User: The target is a LysR-family helix-turn-helix regulatory protein from Variovorax sp. 770b2: MRLTFQDIDHFLALSDARSRHEAAASLGMTPSALSRVVQRVEAEFGLVLFVRHARALSMTKEGERLAFALRQMSTGYAVATGVIARLRGDCEGRRDAKQLRGIGNLRNAPILQRTGP

The starting minibinder is: DEEILKNFAKFFVKQLGEKFNVDLDYTMDVEQLSDDEVRVTVNLEIQDKNGKDIDVKLIFTETDDSFTLKIIVTSAKGKEEEFTFSVKFKKQ

Folding the sequences together gives this model.
């Protein structure tokens, strides 16, 4: 199964949570689905990221370092894809429509007027 | 670790290719800058709607106590945008 940045974001949510159940609940996932995400991350990078300690979940030292690095990658990826999309003219209208729905009136019919503001 | 950093770079590029629905050609240069510092530099190009190149450079740098990702995107007209994402690891 191919790893995605959505999987990375789910893993990062787990790394911030007190338990797998808490993280899964906040993500609207089952604990077992979240565990499969962790397995994909571990497989992709060849690391053991968590160990169980008396029913508590603990990150390994390698897992903590990976989480810090992956957070930067996830943020950087979001920024990079946004910039590249704008420069390509690909999905800017879709993003503008979404932003305008949340803001209300900022754009000039951005889907309709994206190219003719 | 050099291998992990290379895997970060490959993963990032693969995700970009999937996002923009293209098979990306890229170069990867690995440098051991010191006993403590490894850098992986990726260069790639993504075409805009007019067939002009958008240049993307990714620079991953890791030390015993830090990770940095620098991203440089250059438009077809030569306008450069640069972003840096960095974290220090706490040794406790």
């Amino acid at each position: 199964m191919r790893l995605t940045f959505q999987d990375i974001d789910h893993f990062l949510a787990l790394s911030d949570a007190r338990s797998r159940h808490e993280a899964a609940a906040s993500l609207g996932m089952t604990p077992s689905a979240l565990s499969r995400v962790v397995q994909r991350v571990e497989a992709e990078f060849g690391l053991v990221l968590f160990v169980r300690h008396a029913r508590a979940l603990s990150m390994t030292k390698e897992g903590e370092r990976l989480a810090f690095a992956l957070r930067q990658m996830s943020t950087g990826y979001a920024v990079a894809t946004g910039v590249i999309a704008r420069l390509r003219g690909d999905c800017e209208g879709r993003r503008d429509a979404k932003q305008l729905r949340g803001i209300g009136n900022l754009r000039n019919a951005p889907i309709l007027q994206r190219t003719g503001p | 670790d050099e291998e992990i950093l290379k895997n970060f770079a490959k993963f990032f590029v693969k995700q970009l290719g999937e996002k923009f629905n293209v098979d990306l050609d890229y170069t990867m240069d690995v440098e051991q800058l010191s006993d403590d510092e490894v850098r992986v530099t990726v260069n790639l190009e993504i075409q805009d709607k007019n067939g002009k190149d958008i240049d993307v450079k990714l620079i991953f740098t890791e030390t015993d106590d830090s990770f940095t990702l620098k991203i440089i995107v250059t438009s077809a007209k030569g306008k450069e945008e640069e972003f840096t994402f960095s974290v220090k690891f706490k040794k406790q």

Where do they meet?

Advisor: The binder's helix and sheet cover a largely nonpolar stretch of target helix from Arg65 to Arg88, plus target residues near Phe5 and Phe45. All structures here are predicted, and each effect comes from comparing modelled interfaces, with nothing measured. The baseline is the best design so far, and swaps are always in the binder.

User: What about methionine in place of Lys19, tryptophan in place of Phe67, tyrosine in place of Ile71 and leucine in place of Phe85?

Advisor: Lys19 touches target Thr81, while the other three line the target helix from Ala69 to Ala80. The calculation strongly disfavors this mutant and finds no reliable binding arrangement. Larger rings may crowd the helix, but no swap is isolated.

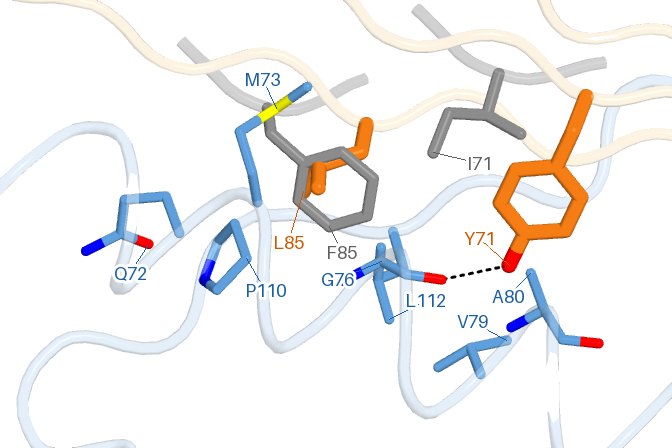
Leu85 and Tyr71 near target Gly76, Val79 and Ala80, with old side chains gray, new ones orange and target residues blue. Each close-up shows one of several predicted models, with close polar atoms joined by dashes; a bond that most other predictions lack is treated as absent in the text.

User: And isoleucine in place of Glu18, leucine in place of Phe20, and glutamine in place of both Glu62 and Ile71?

Advisor: The glutamates pair with target Arg2 and Arg65, Phe20 covers target Thr81, Ile84, Ala85 and Arg88, and Ile71 meets target Gly76 and Ala80. Predicted binding is greatly reduced, with no dependable placement. Losing salt bridges and nonpolar cover together could explain it.

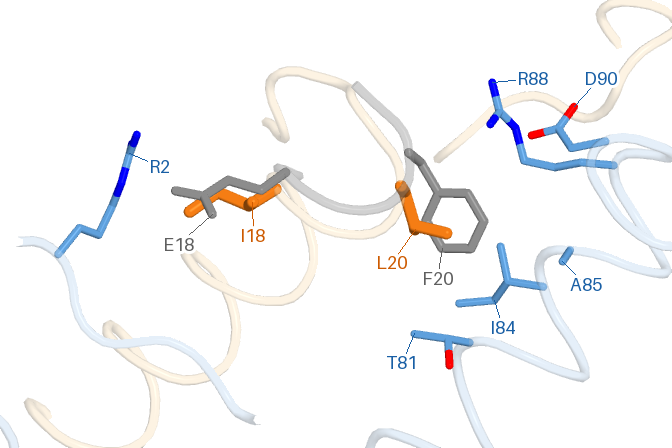
Leu20 and Ile18, overlaid on the earlier pose, near target Ile84 and Arg2.

User: How about alanine in place of Leu16, tyrosine in place of Gln47, histidine in place of Phe85 and valine in place of Ser86?

Advisor: Leu16 rests on target Tyr77, and Phe85 spans target Gln72 to Val79. The backbones of Gln47 and Ser86 hydrogen-bond to target Arg88 and Gln72. The modelled interface deteriorates sharply, leaving the binder's position uncertain. Reduced hydrophobic packing is one possible cause.

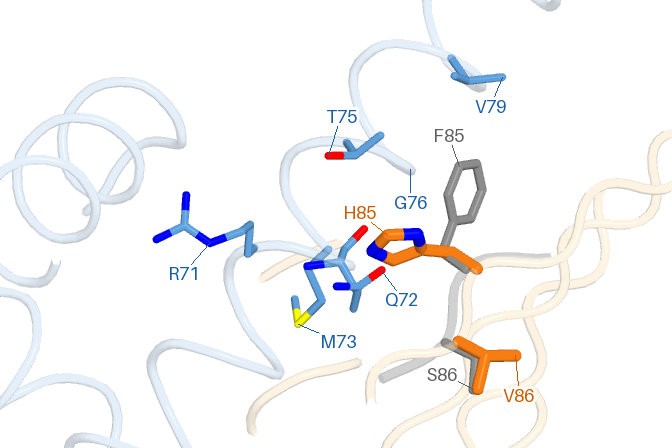
His85 and Val86, overlaid on the earlier pose, near target Gln72, Thr75 and Val79.

User: Take aspartate in place of both Glu18 and Val87, tyrosine in place of Asp65 and isoleucine in place of Leu69.

Advisor: Glu18 pairs with target Arg2, Val87 touches target Phe68 and Gln72, and Leu69 meets target Met73. Asp65 has no lasting contact. This set is expected to hurt. Ile69 adds target Gln72 and Tyr65 stays unengaged, but the salt bridge disappears and Asp87 only grazes its neighbors. A carboxylate probably suits the target's Phe68 ring poorly.

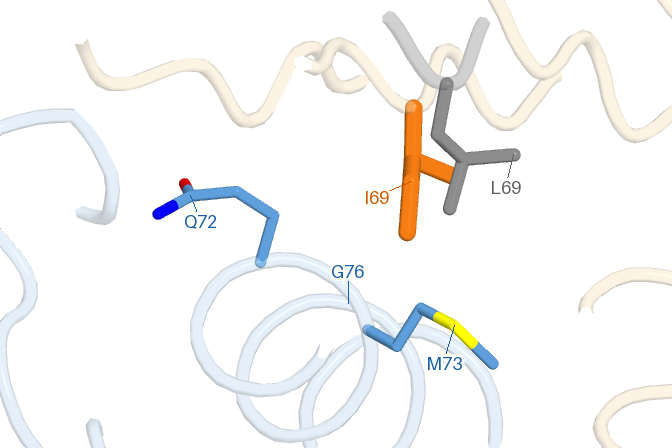
Ile69 beside target Gln72, Met73 and Gly76.

User: What of tyrosine in place of both Phe12 and Val73, leucine in place of Gln15 and glutamine in place of Phe20?

Advisor: Phe12 lies on target Met73, Gly76 and Tyr77, and Val73 on target Val83. Gln15 hydrogen-bonds to the target backbone at Leu3 and Phe5, and Phe20 covers the patch around target Ile84. The combination is computed to be highly unfavorable. The binder shifts, Leu15 cannot make those side-chain bonds, and Gln20 covers less. New hydrogen bonds from both tyrosines and Gln20 apparently fail to compensate.

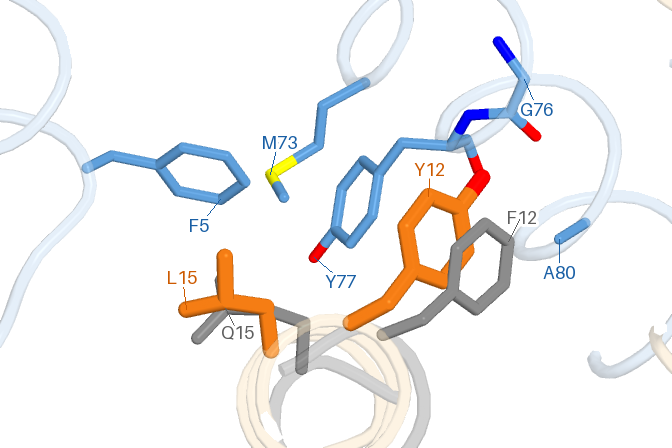
Leu15 and Tyr12 near target Phe5, Met73 and Tyr77, with the old binder overlaid on the new pose.

User: Suppose we put alanine in place of both Leu16 and Phe67, tyrosine in place of Phe20 and glycine in place of Asp64.

Advisor: Leu16 meets target Tyr77, Phe67 target Ala69, Gln72 and Met73, and Phe20 the Ile84 patch. Asp64's backbone bonds to target Arg65. Predicted binding is much reduced, and no trustworthy complex emerges. The alanines may leave gaps in the packing.

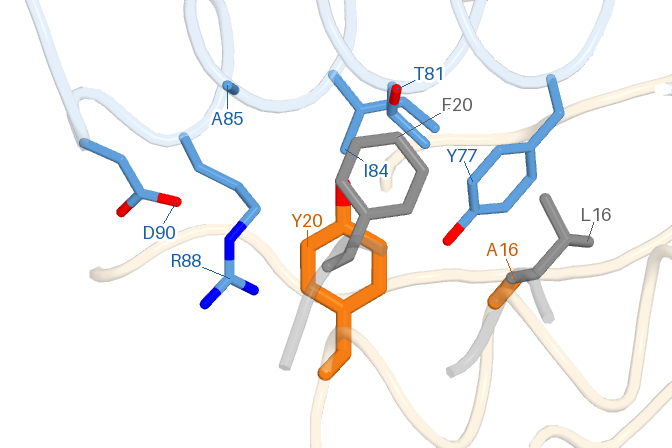
Tyr20 and Ala16 near target Tyr77, Thr81 and Ile84.

User: And asparagine in place of Lys49 alone?

Advisor: This loop residue shares a backbone hydrogen bond with target Arg88. Predicted binding is essentially unchanged. Asn49 keeps that bond and adds contact with the arginine, while binder Ile46 loses its own. The backbone probably matters more than the side chain here. The starting design remains the baseline.

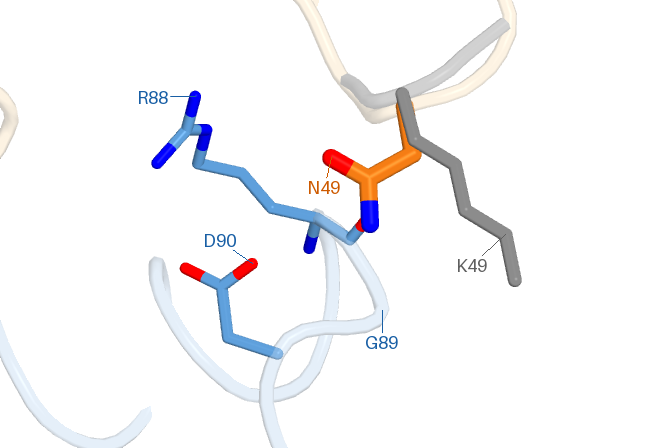
Asn49 beside target Arg88, with the old binder overlaid on the new pose.

User: What about glutamine in place of Glu18, valine in place of Ile54, serine in place of Thr63 and asparagine in place of Phe85?

Advisor: Glu18 pairs with target Arg2, Ile54 touches target Leu87 and Arg88, Thr63 brushes target Arg65, and Phe85 lies across target Gly76. The calculation heavily disfavors this mutant. Ser63 gains a backbone bond to Arg65, but Gln18 disengages, Val54 keeps only Leu87, and Asn85 reaches only target Thr75. A small amide seems a poor substitute for a broad ring, though the blame may be shared.

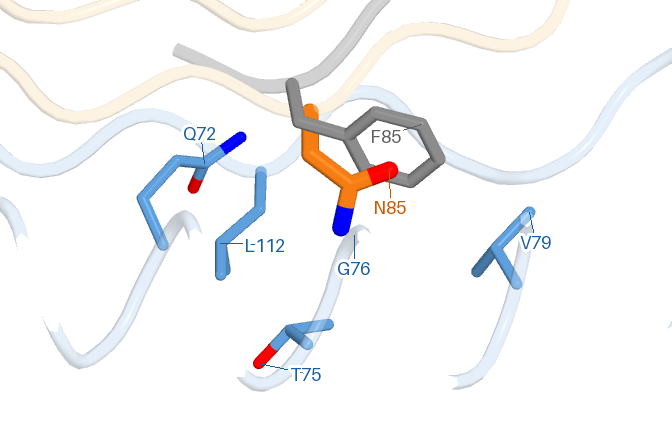
Asn85 near target Thr75, Gly76 and Val79, with the old binder overlaid on the new pose.

User: And just glutamine in place of Phe12?

Advisor: The ring sits against target Met73, Gly76 and Tyr77. The modelled interface deteriorates severely, with no credible docking. This swap acts alone, so the position matters. Glycine has no side chain, which likely leaves a hollow that a nonpolar ring fills well.

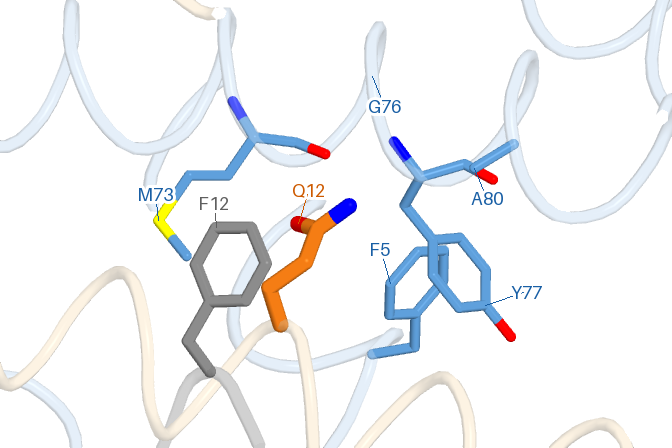
Gln12 near target Met73, Gly76 and Tyr77.

User: How about glutamate in place of Phe11, tyrosine in place of Phe12, methionine in place of Phe89 and arginine in place of Lys91?

Advisor: Phe11 contacts target Leu3, Thr4, Phe5, Ile8 and Met73, next to Phe12's site. Phe89 touches target Arg65 and Phe68, and Lys91 has no regular partner. These swaps are expected to hurt badly, and the binder finds no clear seat. Charge in Phe11's greasy surroundings is a plausible cause, as is the added hydroxyl at 12.

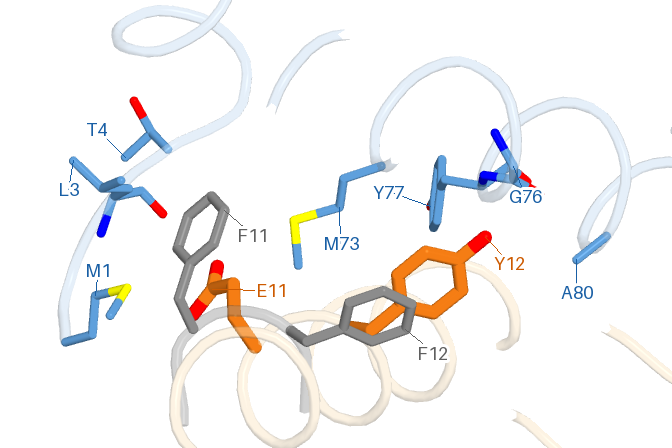
Glu11 and Tyr12 near target Leu3, Met73 and Tyr77.

User: Take valine in place of Gln15, phenylalanine in place of Asp48, glutamate in place of Ser86 and isoleucine in place of Val87.

Advisor: Gln15 bonds to the backbone of target Leu3 and Phe5, and Asp48 skims target Leu87 and Arg88. Ser86's backbone bonds to target Gln72, which Val87 also touches. Predicted binding drops steeply. Phe48 gains packing on target Ile84 and Arg88, and Ile87 keeps valine's contacts, but the binder moves and those hydrogen bonds vanish. As with leucine, a nonpolar residue at 15 may loosen the hold on the target's N-terminus.

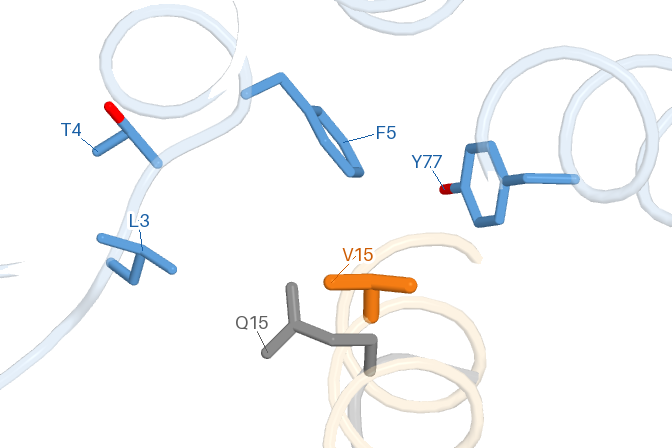
Val15 near target Leu3, Thr4, Phe5 and Tyr77.

User: And lysine in place of Asn7?

Advisor: Asn7, on the binder's helix, leans on target Phe45. The calculation favors this swap, and the mutant becomes the baseline. Lys7 keeps the packing and adds a hydrogen bond to Phe45's backbone, while binder Ile4 moves from target Leu47 to Phe45. Lysine's length probably lets it cover the ring and also reach the carbonyl.

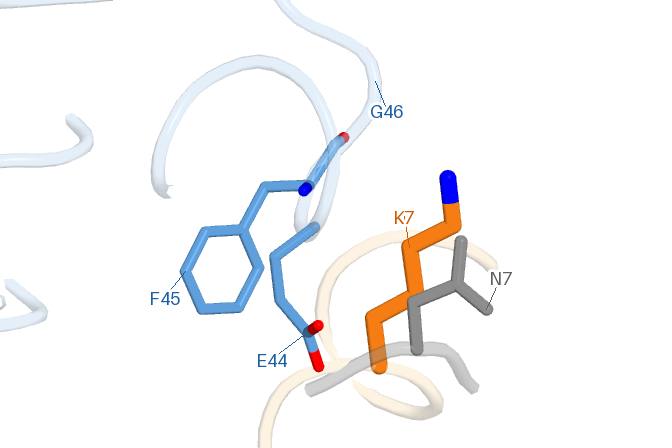
Lys7 beside target Glu44, Phe45 and Gly46.

User: What of arginine in place of Lys14, glutamate in place of Lys19, valine in place of Phe67 and methionine in place of Phe89?

Advisor: Lys14 sits near the like-charged target Arg2, and Lys19 touches target Thr81. Phe67 covers target Ala69, Gln72 and Met73, and Phe89 target Arg65 and Phe68. The mutant is computed to be unfavorable. Glu19 and Met89 retain their contacts, and Arg14, though still near Arg2, bonds to target Glu44 and the Leu3 backbone. Val67 reaches only Ala69, a loss that may outweigh those gains.

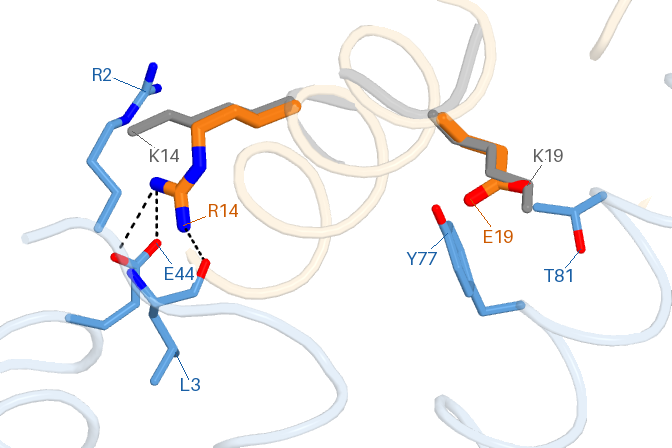
Arg14 and Glu19 near target Arg2, Glu44 and Thr81.

User: And asparagine in place of Lys49, now alongside Lys7?

Advisor: Here Lys49 has its backbone bond to target Arg88 and also touches target Gly89. The calculation is again about neutral, so Lys49 stays. Asn49 trades the Gly89 contact for another bond to Arg88's backbone, apparently an even exchange.

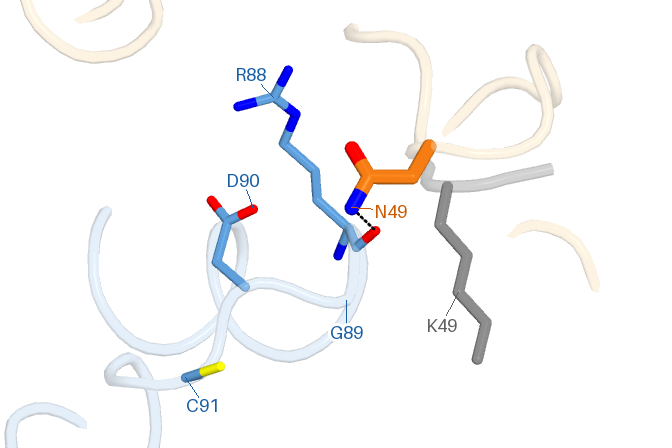
Asn49 near target Arg88, Gly89 and Asp90.

User: How about methionine in place of Phe8, glycine in place of Lys14, threonine in place of Val87 and proline in place of Lys91?

Advisor: Phe8 nestles among target Phe45, Leu66, Ala69, Leu70 and Met73. Lys14 is near target Arg2, Val87 touches target Phe68 and Gln72, and Lys91 is unengaged. The modelled interface improves, so all four swaps join the baseline. Met8 keeps Phe45, Ala69 and Met73 but loses the leucines, Thr87 preserves valine's contacts, and Gly14 and Pro91 make no lasting ones. Removing the repulsion at 14 may help, but the contacts do not clearly explain the gain, and no swap can be credited alone.

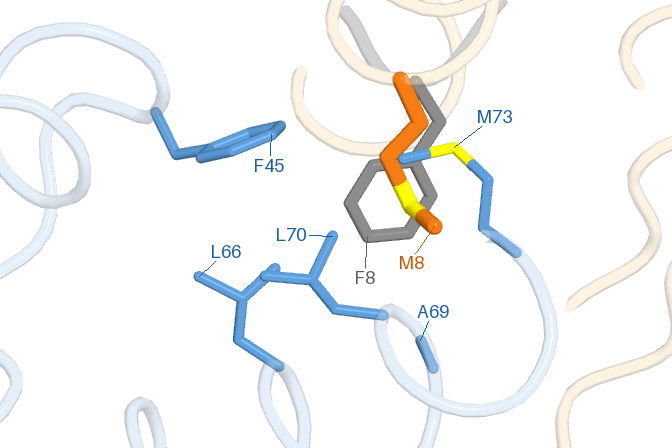
Met8 among target Phe45, Leu66, Ala69, Leu70 and Met73.

User: What about glutamate in place of Asp64, leucine in place of Phe67, arginine in place of Leu69 and aspartate in place of Glu81?

Advisor: Asp64's backbone bonds to target Arg65, Phe67 now touches target Ala69 and Gln72, Leu69 meets target Met73, and Glu81 grazes target Val83. Predicted binding is greatly reduced. Glu64 loses the bond, Leu67 keeps only Ala69, and Asp81 disengages. Arg69 leaves Met73 for target Gln72, where it hydrogen-bonds to the backbone. Weaker nonpolar packing is a likely contributor.

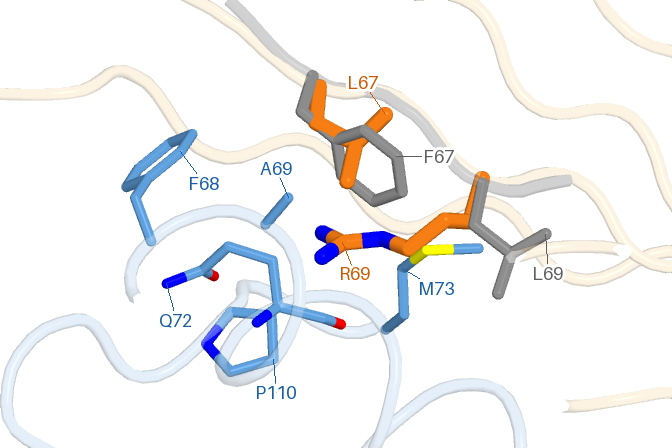
Leu67 and Arg69 near target Ala69, Gln72 and Met73, with the old binder overlaid on the new pose.

User: Which design comes out best overall?

Advisor: The one carrying Lys7, Met8, Gly14, Thr87 and Pro91, which has a confidently modelled interface and better predicted binding than the start: DEEILKKMAKFFVGQLGEKFNVDLDYTMDVEQLSDDEVRVTVNLEIQDKNGKDIDVKLIFTETDDSFTLKIIVTSAKGKEEEFTFSTKFKPQ

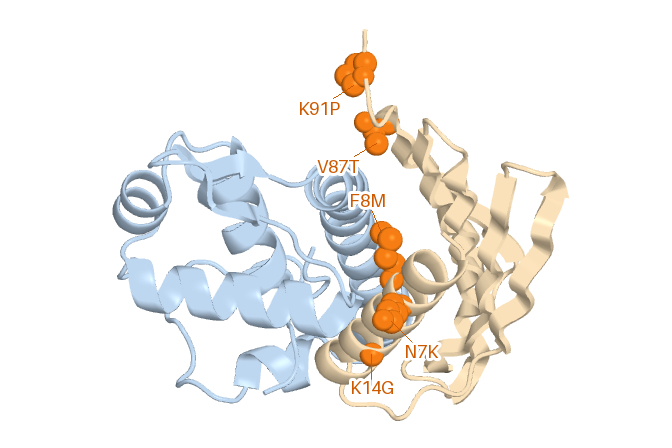
The final complex, with the target pale blue, the binder pale orange and side chains changed from the start as orange spheres.

User: So what does this target want?

Advisor: The predictions favor broad nonpolar cover of its helix, with polar bonds at the edges. Single swaps give the firmest evidence: phenylalanine over glutamine at binder position 12, against target Met73, Gly76 and Tyr77, and lysine over asparagine at 7, against target Phe45. Position 49 accepts lysine or asparagine.

Combined swaps suggest keeping binder Phe11, Phe20, Phe67 and Phe85, aliphatic residues at 16, 69 and 71, and Gln15 for its bonds to the target backbone. Binder Glu62 supplies a salt bridge to target Arg65. The best design accommodates methionine at 8, threonine at 87 and no positive charge at 14. The calculations argue against shrinking those rings or putting charges on the nonpolar face, even where a mutant gains hydrogen bonds.